# Side-chain replacements in a nanobody against a YokE-like PH domain

The target is a YokE-like PH domain-containing protein from Flavobacteriaceae.

Target sequence: MEHIFEAFQNSFQPDEKAIFIANVKDEKNEEGDLMLTNKRMVFYPAKPKEIYDVLFINIDLIDTVTRTEKGLIVSSGDKKGTYEIEHLKEDFIQKLKGLNANIQLS

Starting nanobody, numbered sequentially along the chain: QVQLVESGGGLVQAGGSLRLSCAASGSTFSINTTGWYRQAPGKERELVAAIYTIPGFIYYADSVKGRFTISRDNAKNTVYLQMNSLKPEDTAVYYCAAALVGSNTLYWGQGTQVTVSS

The predicted pose of the binder on its target:
Amino acid sequence: MEHIFEAFQNSFQPDEKAIFIANVKDEKNEEGDLMLTNKRMVFYPAKPKEIYDVLFINIDLIDTVTRTEKGLIVSSGDKKGTYEIEHLKEDFIQKLKGLNANIQLS
Amino acid sequence: QVQLVESGGGLVQAGGSLRLSCAASGSTFSINTTGWYRQAPGKERELVAAIYTIPGFIYYADSVKGRFTISRDNAKNTVYLQMNSLKPEDTAVYYCAAALVGSNTLYWGQGTQVTVSS
């Protein structure tokens, strides 16, 4: 599995830093890396089959984060990502709220 | 409302190079991602490379890493696939596809044939 940092060749914006990275499973039970930077959330699946399998959401556009039994759902309008992230769920949420205090938690 | 037109395919000897172009027209401001897929006879279509408008992220399938380069010319709304060190296994119809912001619906080109002879 390729690490998400290795997939970013000159892709970071000025002053962009990675804040959170975890290997997670999505709603299709497929593994990937979930990364949070000070600018965006990225999900990079281990073996993407479609161009839309790599998900990018700007932090400012995230509306809600919903806790689930094993993880969380991150929503931005009609876009959502569902991730199994058991032990790191609260760390992710805390870091994300630090970046955008307007996000609704449920 | 997005139209994609591929060009640049053809017949090439193994070890050779080709550059494919995918020109986009219509409501192109909403394009989030453009990628190249390929489909060989008797095989399923596979994603080969993709370039994401924001944040400039690039994906390559393992089978083409180091040999293929995807790039974009924003002024021309055109995405390129530079294919070097071509192998007979790269023979396929290559399709350009685009996804709009907020959508999993793909807009497809008509395809361009690449044939690599040994």
């Amino acid at each position: 599995m390729e690490h998400i940092f290795e997939a970013f060749q000159n892709s970071f914006q000025p002053d962009e830093k990675a804040i959170f990275i975890a290997n997670v499973k999505d709603e299709k039970n497929e593994e990937g890396d979930l990364m949070l930077t000070n600018k965006r959330m990225v999900f990079y699946p281990a073996k993407p089959k479609e161009i839309y399998d790599v998900l990018f959401i700007n932090i400012d556009l995230i509306d809600t984060v919903t806790r689930t039994e094993k993880g969380l759902i991150v929503s931005s309008g009609d876009k959502k990502g569902t991730y199994e992230i058991e032990h790191l769920k609260e760390d992710f949420i805390q870091k994300l709220k630090g970046l955008n205090a307007n996000i609704q938690l449920s | 409302q997005v139209q994609l037109v591929e060009s640049g395919g053809g017949l090439v000897q193994a070890g050779g190079s080709l550059r494919l172009s995918c020109a986009a027209s219509g409501s192109t401001f909403s394009i989030n991602t453009t990628g190249w897929y390929r489909q060989a006879p008797g095989k399923e279509r596979e994603l080969v490379a993709a370039i994401y408008t924001i944040p400039g992220f690039i994906y390559y399938a393992d089978s083409v890493k180091g040999r293929f380069t995807i790039s974009r010319d924003n002024a021309k709304n055109t995405v390129y696939l530079q294919m070097n060190s071509l192998k007979p296994e790269d023979t396929a119809v290559y399709y350009c596809a685009a996804a709009l912001v907020g959508s999993n619906t793909l807009y497809w080109g008509q395809g361009t044939q690449v044939t690599v002879s040994s």

All structures and effects on binding described here are computed predictions, not measurements.

## L to F at position 106

Replacing L with F at CDR3 position 106 is predicted to impair binding. The leucine rests against target I51 and Y52. A rigid ring may fit there poorly, although the candidate cannot be placed reliably.

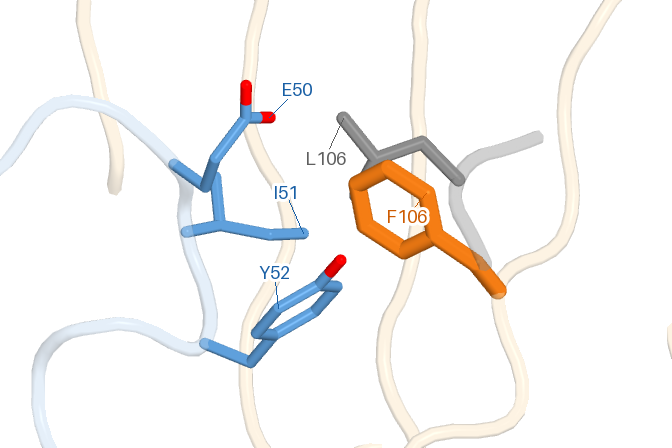
L to F at position 106, with the old side chain gray, the new one orange, and target E50, I51 and Y52 blue. Each close-up shows one of several predicted models, with close polar atoms joined by dashes; the description keeps to bonds found in a majority of the models.

## Y to G at position 59

Y to G at CDR2 position 59 scores below the current lead, still the starting design. Glycine removes the side chain that meets target Y44 and P48, and the binding geometry becomes uncertain.

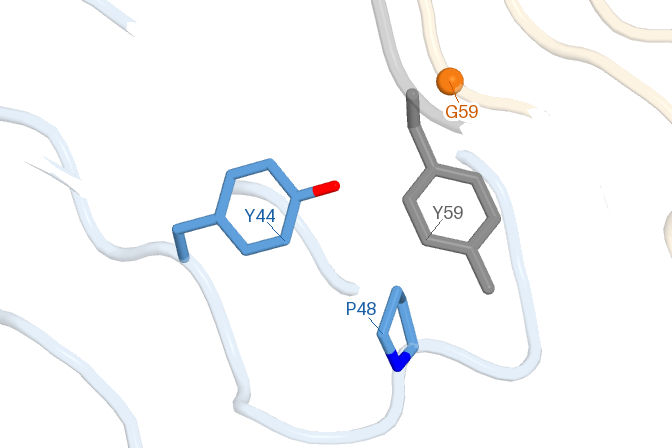
Y to G at position 59, beside target Y44 and P48.

## Y to F at position 52

With Y to F at CDR2 position 52, predicted affinity is lower. Binder Y52 contacts target I51, V54 and F56 and hydrogen-bonds to the I51 backbone. Phenylalanine lacks only the hydroxyl, suggesting that this bond matters, though no dependable structure emerges.

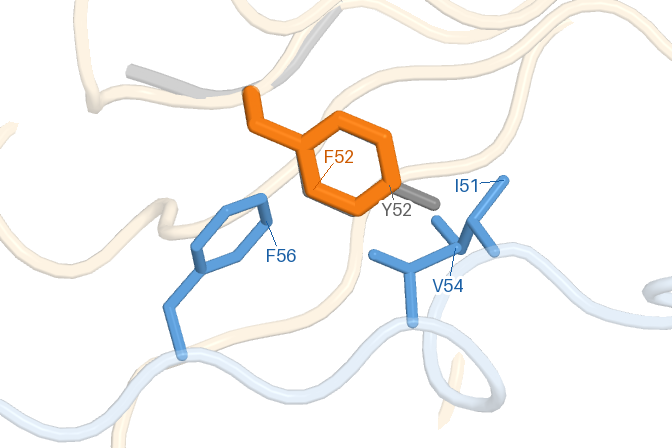
Y to F at position 52, overlaid on the earlier pose with target I51, V54 and F56.

## G to W at position 35 and Y to L at position 52

Combining G to W at CDR1 position 35 with Y to L at position 52 ranks lower. Tryptophan may crowd target I51, which G35 only grazes, while leucine cannot supply tyrosine's hydrogen bond. The pose is uncertain, and neither replacement can be blamed alone.

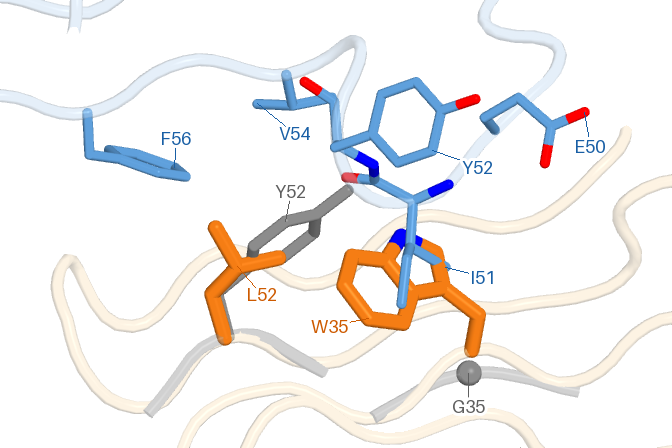
G to W at position 35 and Y to L at position 52, overlaid on the earlier pose near target I51, V54 and F56.

## Y to H at position 52 and Y to G at position 59

A candidate with Y to H at position 52 and Y to G at position 59 is predicted to bind more weakly. It has no reliable placement. Since G59 is already unfavorable alone, histidine's effect is unresolved.

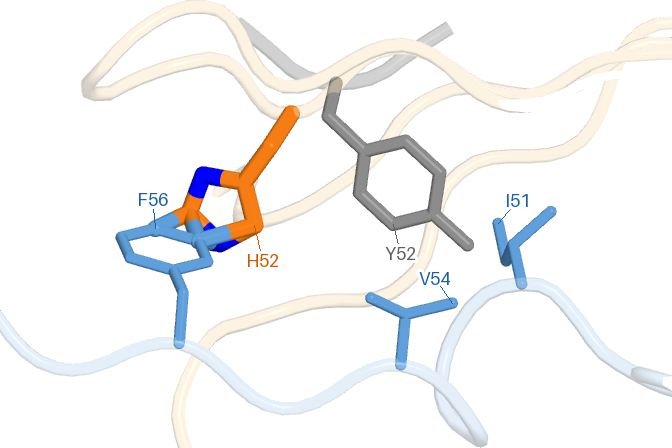
Y to H at position 52, beside target I51, V54 and F56.

## A to L at position 98

A to L at CDR3 position 98 leaves predicted affinity about unchanged and is not kept. Both side chains merely brush target I51.

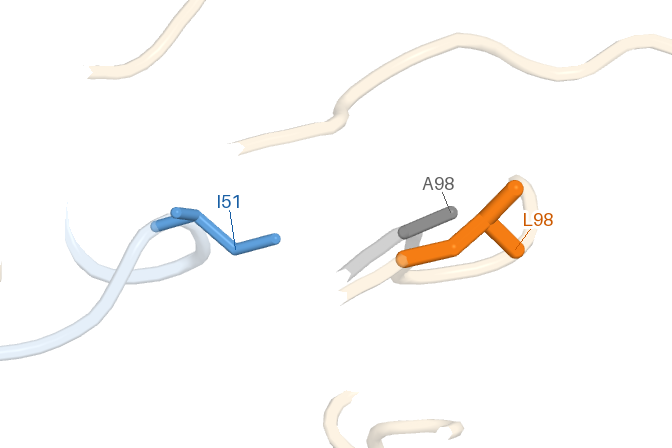
A to L at position 98, near target I51.

## Y to K at position 59

Y to K at position 59 ranks lower. The modelled arrangement is doubtful, but a flexible, charged lysine probably suits the rings of target Y44 and P48 less well than tyrosine does.

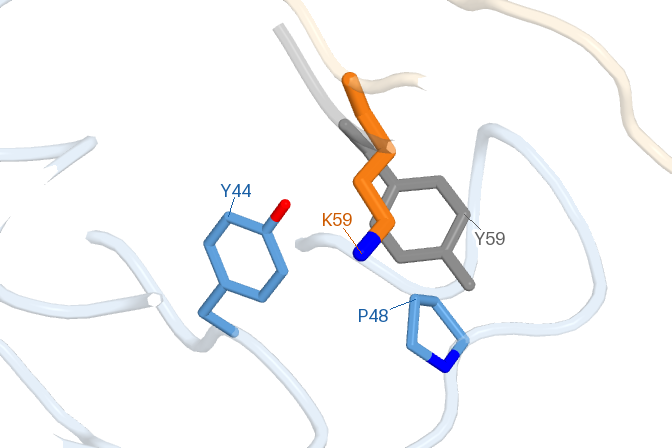
Y to K at position 59, beside target Y44 and P48.

## P to E at position 55 and V to I at position 101

Together, P to E at CDR2 position 55 and V to I at CDR3 position 101 score far above the starting design, and this candidate becomes the current lead. P55 lies against target R40 and F56; E55 keeps the F56 contact and makes a backbone hydrogen bond with R40. Binder F57 also gains target S11. Position 101 has no persistent contact before or after, so E55 is the likelier contributor, but it is not tested alone.

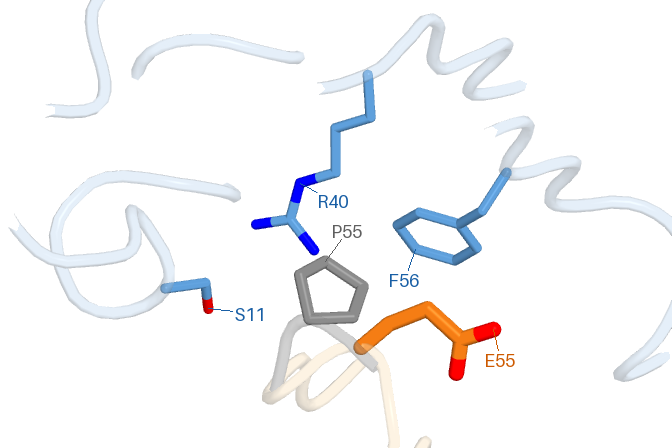
P to E at position 55, with target S11, R40 and F56.

## Y to N at position 52

Predicted affinity is far lower with Y to N at position 52. The short amide loses target I51 and V54 and scarcely reaches F56. Binder F57 loses target S11 and Y44. Gains elsewhere, including a salt bridge from binder E55 to target R40, evidently do not compensate.

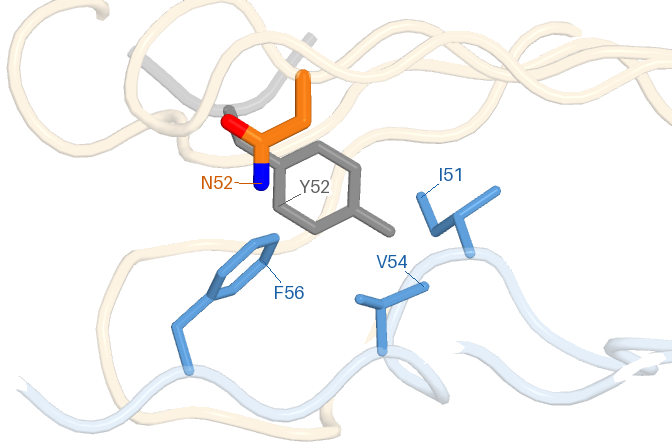
Y to N at position 52, beside target I51, V54 and F56.

## Y to G at position 52

Y to G at position 52 ranks far lower. Glycine offers neither a ring for target V54 and F56 nor a hydroxyl for the I51 backbone, which may explain why no convincing complex emerges.

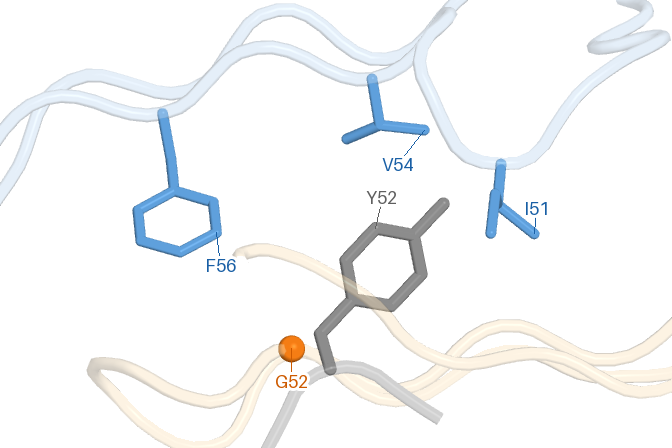
Y to G at position 52, beside target I51, V54 and F56.

## G to A at position 35

G to A at position 35 scores about level with the current lead and is not adopted. Contact with target I51 stays marginal, and binder L106 loses target Y52 without evident cost.

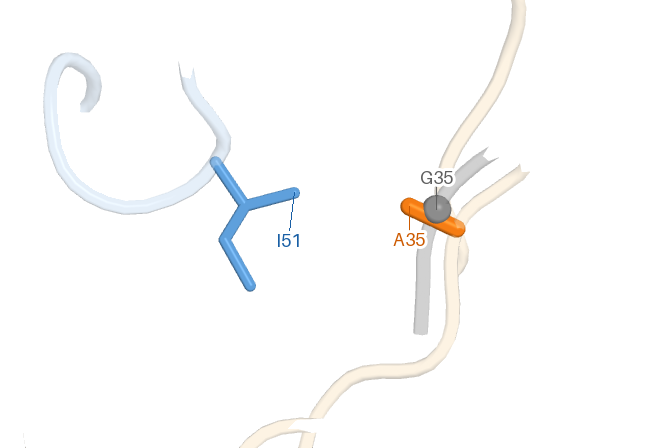
G to A at position 35, near target I51.

## T to P at position 33

T to P at CDR1 position 33 is predicted to improve binding and is carried forward. Both residues touch target I51, but binder L47 now reaches target P48, and binder A50 reaches target I51. Proline's constrained backbone may help seat these neighbors.

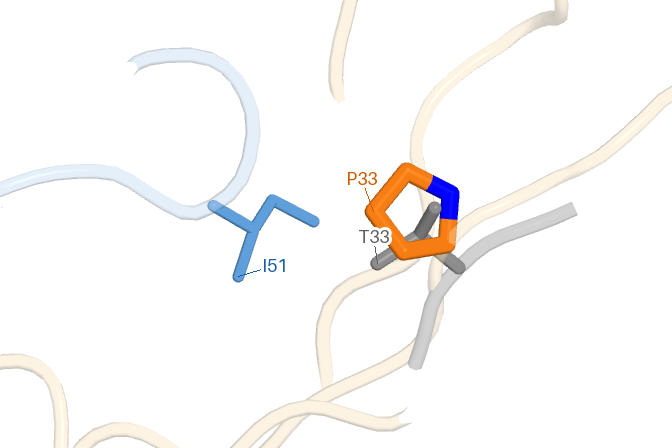
T to P at position 33, beside target I51.

## G to R at position 56 and I to T at position 58

In CDR2, G to R at position 56 with I to T at position 58 ranks about the same, so neither is kept. R56 preserves glycine's backbone hydrogen bond to target S11, which needs no side chain. T58 gives up only a faint contact with that serine.

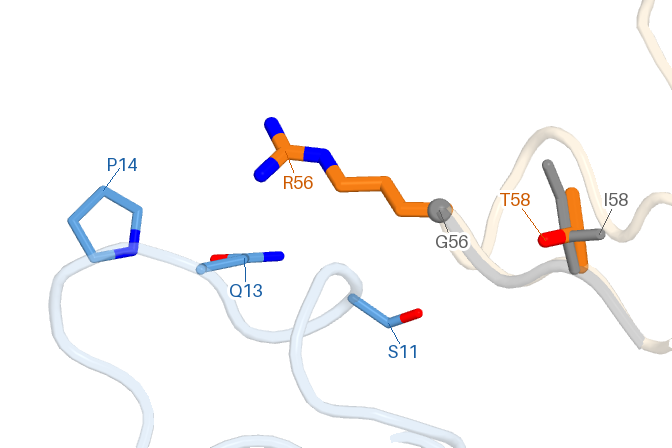
G to R at position 56 and I to T at position 58, near target S11, Q13 and P14.

## F to Y at position 57

F to Y at CDR2 position 57 is predicted to impair binding severely. Phenylalanine nestles among target A7, F8, S11, Y44, V54 and F56; tyrosine loses S11 and V54. This largely nonpolar pocket probably accommodates the hydroxyl poorly.

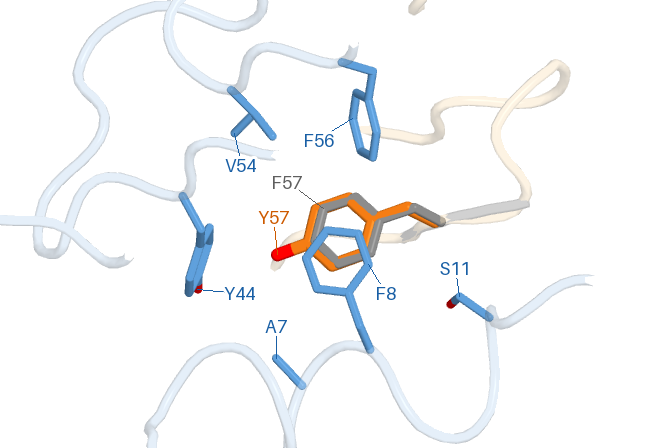
F to Y at position 57, among target A7, F8, S11, Y44, V54 and F56.

## A to M at position 98 and L to W at position 106

Pairing A to M at position 98 with L to W at position 106 scores far below the current lead. Both positions lose touch with target I51, as does binder A50. Target Y52 stays against W106 and gains binder A99 and L100, but loses N104. The bulky tryptophan may displace CDR3, although its effect is not isolated.

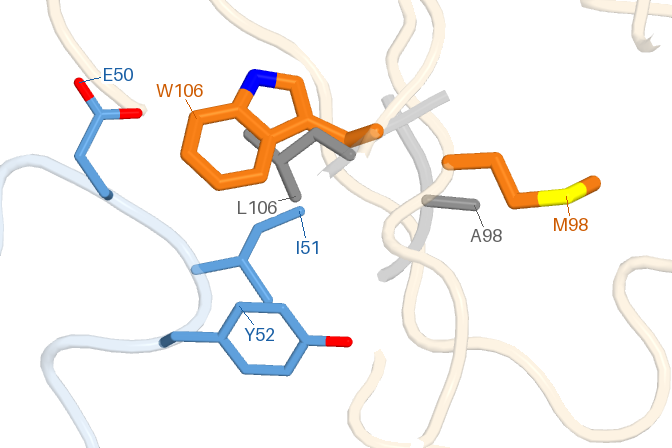
A to M at position 98 and L to W at position 106, near target E50, I51 and Y52.

## F to V at position 57

With F to V at position 57, the candidate is predicted to bind far more weakly. Valine retains only target F8 and F56, apparently being too small to fill phenylalanine's pocket.

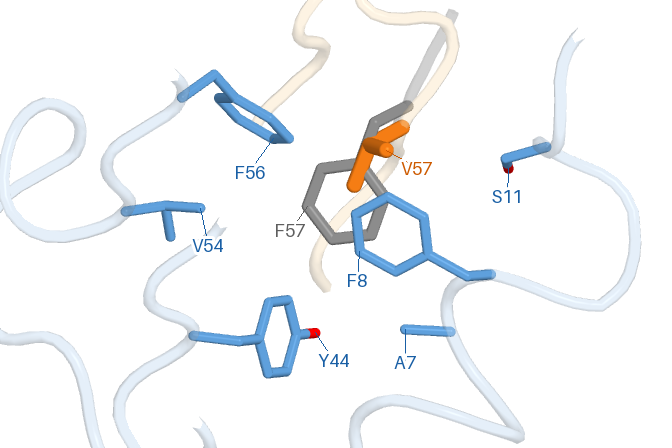
F to V at position 57, among target A7, F8, S11, Y44, V54 and F56.

## Y to L at position 59

Y to L at position 59 ranks higher and joins the current lead. Leucine keeps target Y44 and P48 and adds V54. Binder P33 now reaches target Y52, while binder Y52 adds hydrogen bonds to the backbone of target D53 and V54. Alongside the glycine and lysine results, this suggests that position 59 needs hydrophobic bulk but not necessarily a ring.

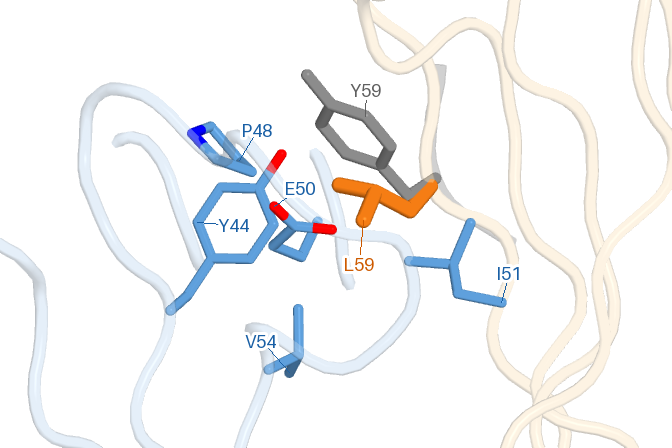
Y to L at position 59, with target Y44, P48 and V54.

## The resulting design

The best design carries P33, E55, L59 and I101 and ranks far higher than the start.

Final sequence: QVQLVESGGGLVQAGGSLRLSCAASGSTFSINPTGWYRQAPGKERELVAAIYTIEGFILYADSVKGRFTISRDNAKNTVYLQMNSLKPEDTAVYYCAAALIGSNTLYWGQGTQVTVSS

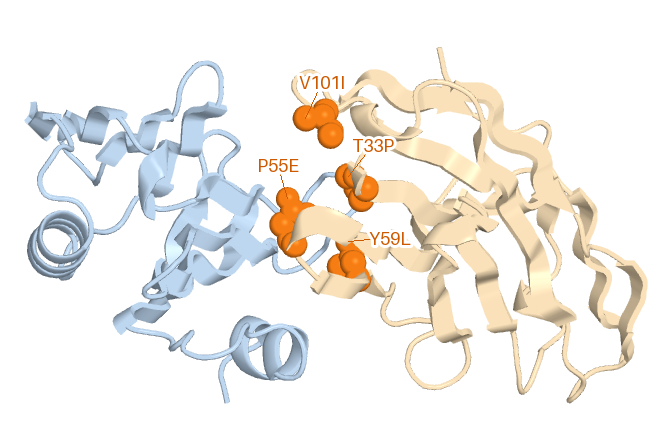
The final complex, with the target pale blue, the binder pale orange, and side chains that differ from the start as orange spheres.

## What the predictions favor

In the binder's CDR2, the predictions favor tyrosine at 52, combining ring contacts with hydrogen bonds to the target backbone; phenylalanine at 57, filling the nonpolar pocket; and leucine at 59, against target Y44, P48 and V54. Glutamate at 55, beside target R40, is favored at least together with binder I101.

Around the target's P48 to Y52 loop, they favor proline at binder position 33 and leucine at 106. Framework Y37, which hydrogen-bonds to target E50 and the I51 backbone, and framework L47 also hold this loop, though neither is varied.

The replacements to avoid, by these predictions, are those that remove the ring or hydroxyl at binder position 52, shrink position 57 or add a hydroxyl there, put glycine or lysine at 59, or bring a large aromatic side chain to 106.